# Side-chain changes in a minibinder against D-alanyl-D-alanine dipeptidase

The target is D-alanyl-D-alanine dipeptidase.

Target sequence: MRVLVRTVAALTVAAALTSPTACQRPPGPAPTPRPVTPSPGGSPAPANFVLLSEVDPTIATDIRYATAHNFVGRPVDGYPEPLCLLTRPAAEALRRVQAAARVQGRSLRVYDCYRPQRAVAHFVRWAGDPADQRTRAEFYPRVPKDRLFAEGYLGAPTAHSRGSTVDVTLEPLAAPPRATYDPGRPPTACTAPADRRRADGSVDMGTGFDCFDPLAHTDDPRVTGEAQRNRQLLKRLMAQGGFVNYDREWWHYRYADEPYPETYFDFPVAVASLPPR

Starting binder sequence: METIKYGNIEIKIYKFPNKNKDTGELRKLTFIEIKDKDDESGYTYIFYINFDENGKILTAFWIREKM

Computed backbone of the complex, before any changes:
């Protein structure tokens, strides 16, 4: 496999050496590097990626992959900061959804937005380690870990890496202060009734976020009452903003008019990844 | 998961059935992680390749990351 790595490098060097324009590379002092690891499958953030809090600071964030409270059980690679980065059209659409939600006495709460490909790589490595079952009790109590990709709870690549997809819930308009995640408390299954799950500010959606279980399917008939009404309210509100739900995940919404429908980015979730003004 | 070692190079290969959330298409993911223990930069090279059920390449990406 040194041959594969050297072949990739040799192809790059050979292309440079055989090109008549290769000698036009400008000399100059190297700029101060950002904490970004670009790759052929990724690029620096385009100019129309924005920080959601600058578009609408009233939208709450709970960026789980920047914390230990997620199905991996630690901060995920590619999340040095707990931010929501989005393409501007998706962020502006989400602002319109937020306005409509507030009319209904609700406010949006965002769990994830742009997700770098390196984070997806972390999910793949995690899924490929059958000895690591530390988060099963909370996040996949009933689905085998080796089925999570096949059942569509995880995916590689993911629409999130295209920059116009969000994982989102609703919270009450006058929500109480957010409870702090206590990793020392025994986990409760994401499929448990709301009064037994860890409070995270969300209205009852019938499961916790990232509940990899058929119960998290948006229209699962076992979800009734308030949770069913809350899921359908979220879906109607998001549809008004041009977002399409993934039917196996009540929280997952893709802005349909994506600026980058075929590009999967790998810049880190950080202010430094955004272009300077 | 499969691990292959060539001297200082370690290769990890992961294979999953991999549902496309946008289209519902079931793909076959091959994920390859390559690390050279002698590489002082500390980079790991990662390749994702998705195949359809007939073995045709649908997408192929690579990234590198510093652990």
């Amino acid at each position: 496999m040194r041959v594969l790595v050297r072949t990739v490098a040799a192809l790059t060097v050979a292309a440079a050496l055989t090109s008549p324009t290769a000698c036009q590379r400008p000399p100059g002092p190297a700029p101060t590097p950002r904490p970004v690891t670009p790759s052929p499958g990724g690029s620096p953030a385009p100019a129309n990626f924005v920080l959601l809090s600058e578009v609408d600071p009233t939208i709450a964030t709970d960026i789980r992959y920047a914390t230990a409270h997620n199905f991996v059980g630690r901060p995920v690679d590619g999340y040095p900061e707990p931010l929501c980065l989005l393409t501007r059209p998706a962020a502006e659409a989400l602002r319109r959804v937020q306005a409509a939600a507030r009319v209904q006495g609700r406010s949006l709460r965002v769990y994830d937005c742009y997700r770098p490909q390196r984070a997806v790589a972390h999910f793949v490595r995690w899924a490929g380690d059958p000895a690591d079952q530390r988060t099963r009790a909370e996040f996949y109590p009933r689905v085998p870990k080796d089925r999570l990709f096949a059942e569509g709870y995880l995916g590689a690549p993911t629409a999130h890496s295209r920059g116009s997809t969000v994982d989102v819930t609703l919270e009450p308009l006058a929500a109480p202060p957010r409870a702090t995640y206590d990793p020392g408390r025994p986990p409760t299954a994401c499929t448990a009734p709301a009064d037994r799950r860890r409070a995270d500010g969300s209205v009852d959606m019938g499961t916790g976020f990232d509940c990899f279980d058929p119960l998290a399917h948006t229209d699962d008939p076992r979800v009734t009452g308030e949770a069913q009404r809350n899921r359908q309210l979220l879906k109607r509100l998001m549809a008004q903003g041009g977002f399409v739900n993934y039917d196996r995940e009540w929280w997952h919404y893709r802005y349909a008019d994506e600026p980058y429908p075929e590009t999967y980015f790998d810049f880190p979730v950080a202010v430094a990844s955004l272009p300077p003004r | 998961m499969e691990t292959i070692k060539y001297g200082n190079i370690e290769i990890k290969i992961y294979k999953f059935p991999n549902k496309n959330k946008d289209t519902g298409e079931l793909r076959k993911l091959t994920f390859i992680e390559i690390k050279d223990k002698d590489d002082e930069s500390g980079y790991t090279y990662i390749f994702y390749i998705n195949f359809d059920e007939n073995g045709k390449i649908l997408t192929a990406f690579w990234i590198r990351e510093k652990m």

All structures and shifts in binding described here were predicted by computation, not observed in experiments.

## The binder's sheet and the target's helices

The first step, Y48F/F61Y, was expected to enhance affinity. On the binder's fourth strand, Y48 had hydrogen-bonded to the backbone of target Q117 and A121. F48 gave up those bonds but kept touching target A121 and A156 and added V120, a nonpolar patch that plausibly suits a plain ring. On the fifth strand, Y61 retained the contacts with target P157 and Y264 and also reached R34. Either change could have been responsible. Both were carried forward into the reference, the best design so far, on which each later step was built.

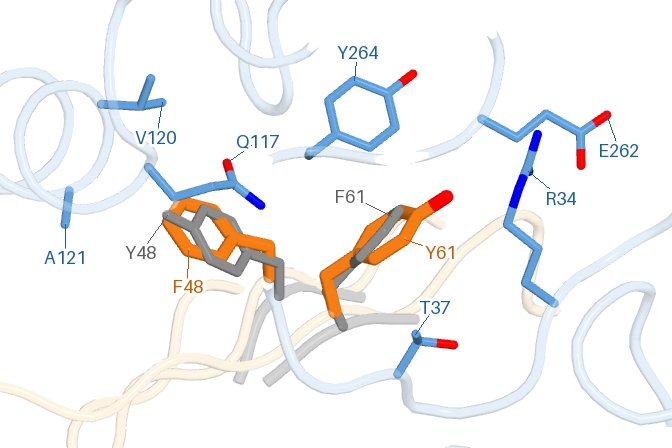
Y48F/F61Y near target R34, Q117, V120, A121 and Y264, with the old binder overlaid on the new pose, old side chains in gray, new ones in orange and target residues in blue. Here and below, any dashes link polar atoms that lie close in one sampled model; a bond that most other predictions lack is treated as absent in the text.

With F31P/I32L, on the third strand, affinity was expected to fall. F31 had rested against target A121 and V124, whereas P31 met V124 and A156, and L32 gained a contact with target T18. The binder moved, and its N50 lost a hydrogen bond to the backbone of target A156. Proline lacks both an aromatic ring and a backbone NH, so it may have covered the helix less well and disturbed the sheet. The reference stayed.

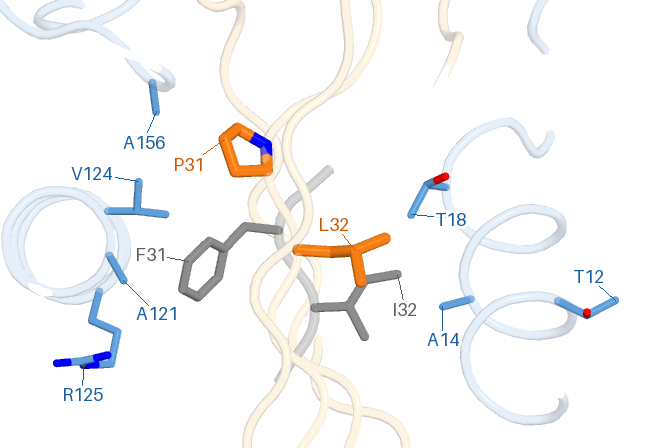
F31P/I32L with target T18, A121, V124 and A156.

I34V/E40K left expected affinity about the same and was not kept. The binder's I34, on the third strand, had only grazed target V5 and V8, and the shorter valine made no lasting contact. Loop position 40 stayed clear of the target with either charge, so there was probably little to gain or lose.

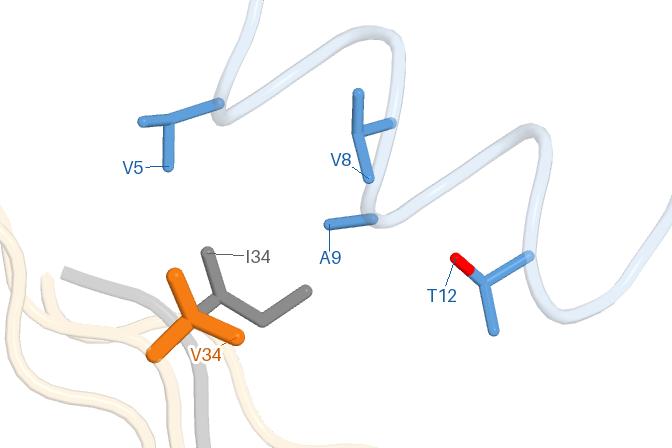
I34V beside target V5, V8, A9 and T12.

## Contacts with the target's loops

K21H/Y61K was expected to reduce affinity, and both changes were dropped. In a binder loop, K21 had formed a salt bridge with target E249 and a hydrogen bond to the backbone of Y153. H21 bonded to the backbone of target G152 and L154 instead, but the salt bridge disappeared, as might happen with a shorter, mostly neutral side chain. Meanwhile, K61 touched target Y264 but no longer R34 or P157. The loss of the charge pair, the ring or both could explain the result.

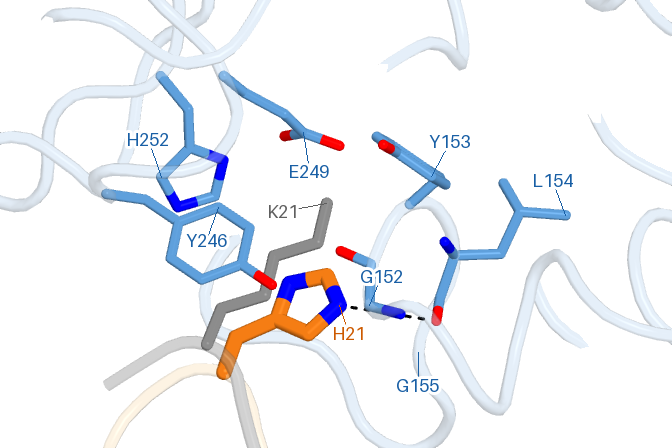
K21H among target G152, Y153, L154, Y246 and E249.

Next came N18M/D39Y, which was also expected to reduce affinity. N18, on the binder's second strand, had hydrogen-bonded to the backbone of target A156. Methionine lay against target F149 and A156 but had no amide with which to replace that bond. Binder position 39 made no persistent contact before or after, which points tentatively to the loss of N18. The reference was retained.

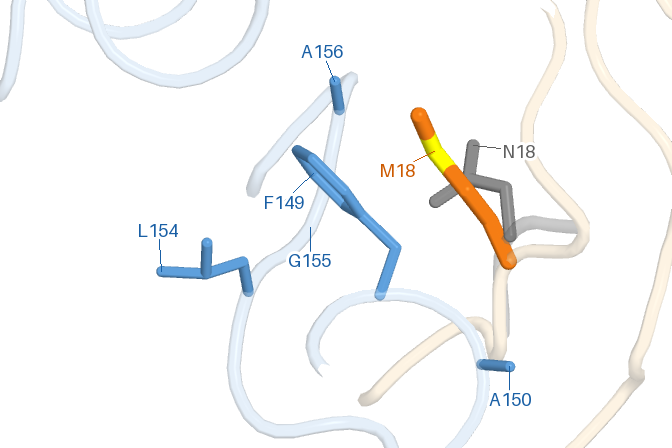
N18M near target F149, L154 and A156.

For F16L/W62R, no clear change in affinity was expected, and the pair was set aside. On the second strand, F16 had touched target V124, A127 and F149, while the smaller leucine reached only F149. On the fifth, R62 traded tryptophan's contact with target T37 for one with P38, and its main chain bonded to that of T37 and S39. A loss at one site may have offset a gain at the other, or neither may have mattered much.

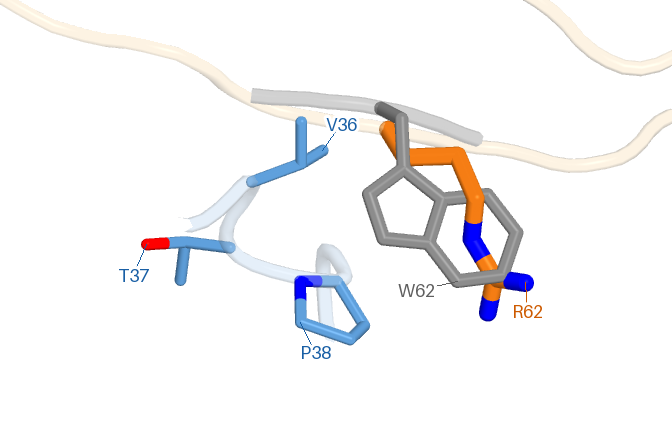
W62R alongside target V36, T37 and P38.

D38W/G55L was likewise expected to leave affinity largely unchanged. Neither the third-strand position 38 nor the loop position 55 engaged the target consistently, even with a large hydrophobic side chain. The binder settled differently: its N18 gained bonds to the backbone of target F149 and L154, while its I46 and F48 lost contact with target A121 and A156, respectively. These exchanges brought no evident benefit, and the changes were not adopted.

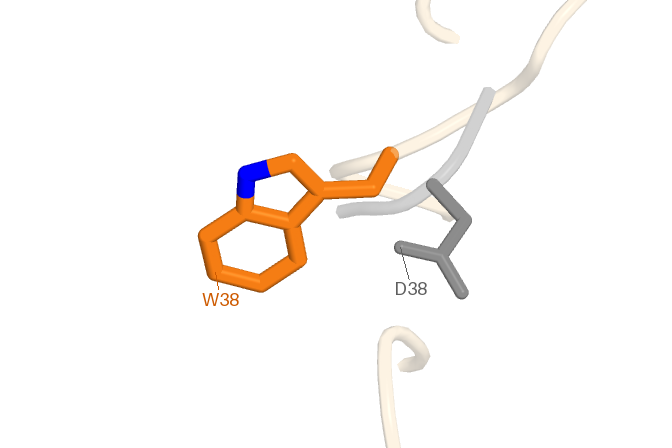
D38W, with the old binder overlaid on the new pose and no target residue near enough to be drawn.

Expected affinity held roughly steady with P17L/D36N, so the reference stood. Like the proline it replaced on the second strand, L17 rested against target A150 and formed a main-chain hydrogen bond with it. A bond between backbones can survive a change of side chain, which may explain the tolerance. Binder position 36, on the third strand, had no stable partner on the target in either form.

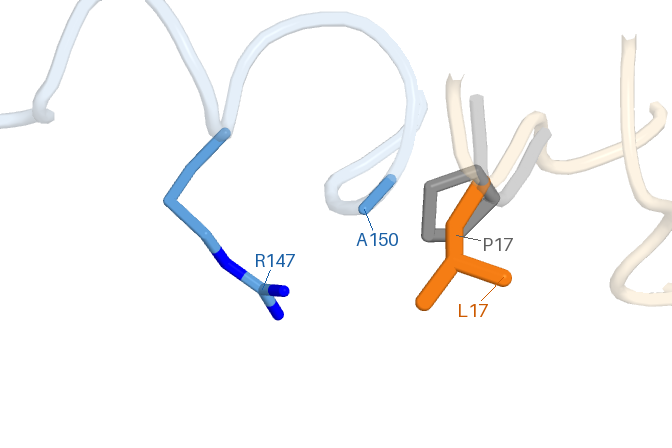
P17L next to target R147 and A150.

## Around the target's arginines

The step Y14L/E40K made little difference to expected affinity and was discarded. Y14, on the binder's second strand, had lain across target V124, R125 and G128. Leucine preserved the contacts with V124 and G128, suggesting that an aliphatic side chain could cover this part of the helix adequately. Binder K40 again remained away from the target.

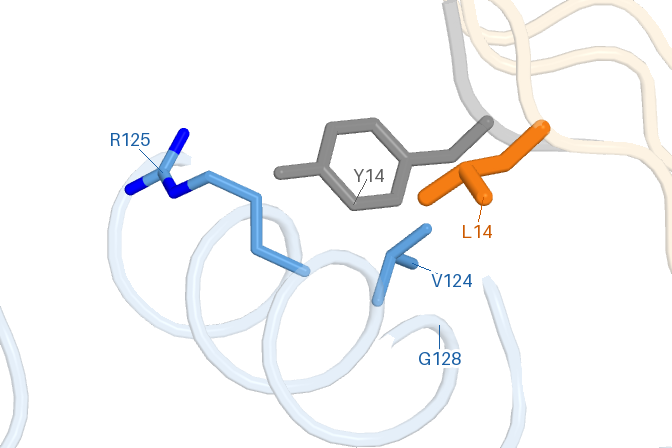
Y14L against target V124, R125 and G128.

D22M/D36S was expected to have a roughly neutral effect on affinity. The binder's loop residue D22 had formed salt bridges with target R162 and R254, whereas methionine merely leaned against R254. S36 made no sustained contact. Charged groups must shed water to pair, so salt bridges can contribute less than their appearance suggests, although rearranged contacts elsewhere may also have compensated. Neither change was kept.

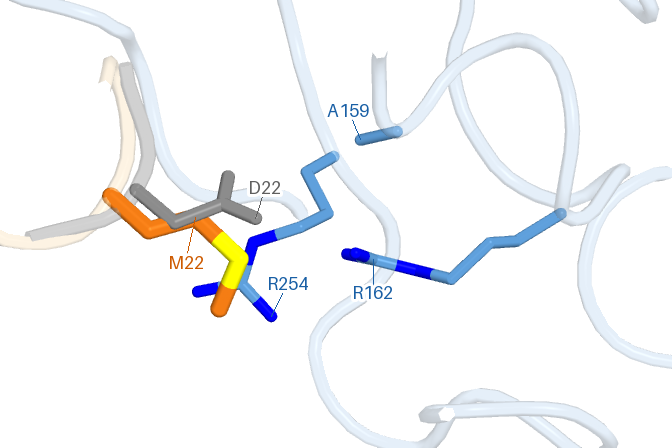
D22M near target A159, R162 and R254.

R27K/I46H was expected to reduce affinity sharply and was rejected. The direct contacts did little to explain this: third-strand K27 brushed target A156 and P157 as arginine had, and fourth-strand H46 touched target A121 as isoleucine had. The binder did shift, with its E65 losing a salt bridge to target R125 and its K21 losing contact with target L154. A polar ring may fit poorly beside A121 or support the strand less well than isoleucine, but the two changes were never separated.

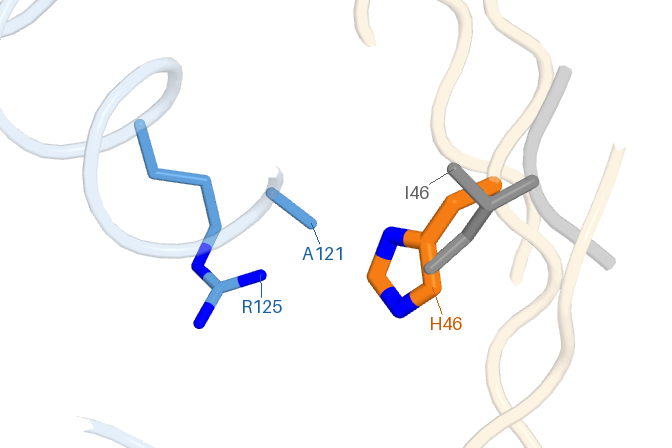
I46H with target A121 and R125.

After E33Q/F51V, expected affinity was much as before, and the reference remained. E33, on the binder's third strand, had formed a salt bridge with target R125. Glutamine still hydrogen-bonded to that arginine, so a neutral polar partner seemed sufficient. Fourth-strand position 51 had no regular contact with the target as either phenylalanine or valine.

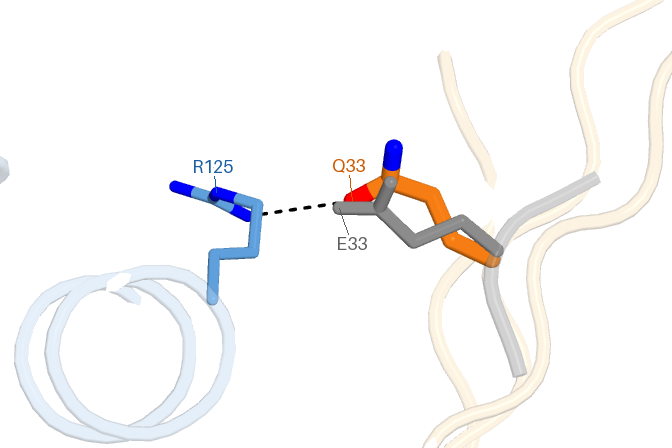
E33Q facing target R125.

P17E/F47Y was expected to enhance affinity. The binder's E17 preserved the contact and main-chain bond with target A150 and added a salt bridge to R147. Since leucine there had brought no apparent gain, the negative charge is a plausible contributor. However, fourth-strand position 47 also changed partners, from a faint contact with target A9 to a firmer one with V5, so the credit cannot be assigned. Elsewhere, binder F16 reached target A156 and binder N18 bonded to the backbone of target F149. Both changes entered the reference.

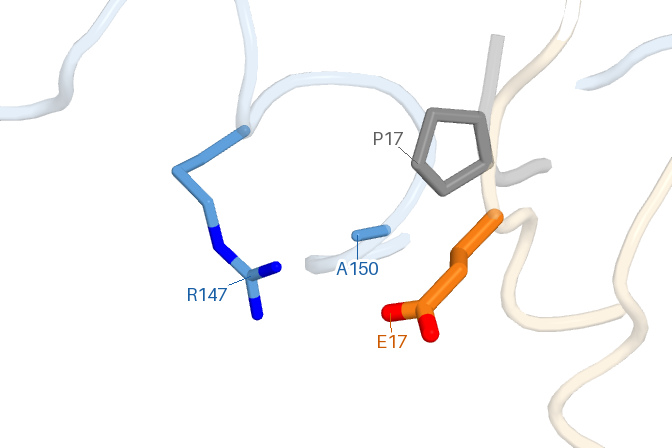
P17E beside target R147 and A150.

On the fifth strand, W62L/R64N was expected to reduce affinity. W62 had only skimmed target S39 and G41, and L62 formed a main-chain bond with S39. Position 64 had no enduring contact either way. As the binder repositioned, though, its E17 lost the salt bridge to target R147 and its N18 lost the bond to target F149. Since arginine had been tolerated at position 62 in an earlier design, this indirect disturbance seems a likelier explanation than a need for tryptophan. The pair was not carried forward.

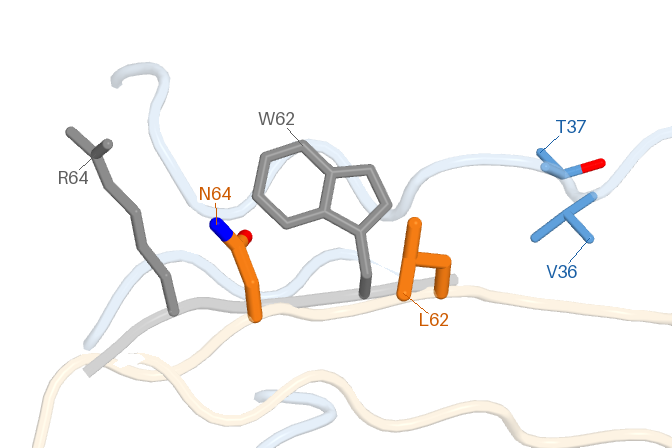
W62L/R64N near target V36 and T37, with the old binder overlaid on the new pose.

## The interface as a whole

The best design overall carried P17E/F47Y/Y48F/F61Y. It was expected to enhance affinity greatly over the starting binder, and its interface was modelled with confidence.

Its sequence: METIKYGNIEIKIYKFENKNKDTGELRKLTFIEIKDKDDESGYTYIYFINFDENGKILTAYWIREKM

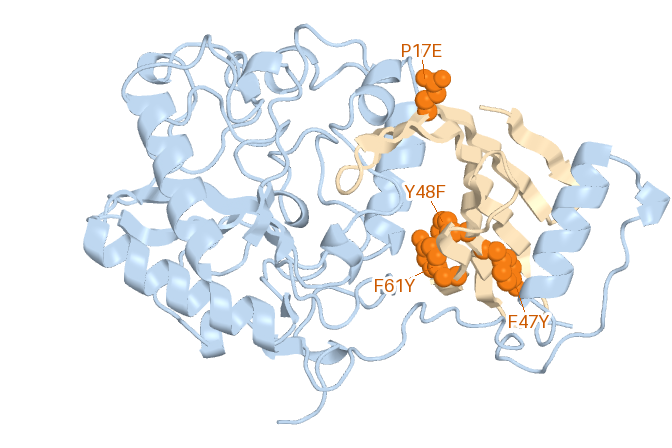
The whole final complex, with the target in pale blue, the binder in pale orange and side chains that differ from the start as orange spheres.

The predictions favored nonpolar cover for the target helix around A121 and V124, supplied by binder F31 and F48 together with Y14 and F16. Leucine was tolerated at 14 and 16 in separate steps. Tyrosines were favored at 47, against target V5, and at 61, which in the final model hydrogen-bonded to the backbone of target Q117 and R118.

From target R147 to A156, the predictions favored polar partners: an acid at binder 17 for R147, an amide at 18 for the backbone, and a lysine at 21 that also reached target E249. The acids at binder 22 and 33 appeared more replaceable.

Designs with proline at 31, methionine at 18, histidine at 21 with lysine at 61, W62L/R64N and especially R27K/I46H were predicted to bind less well. These are best avoided, with the caution that every change was assessed as part of a pair. Adding bulk at positions that did not reach the target offered no predicted advantage.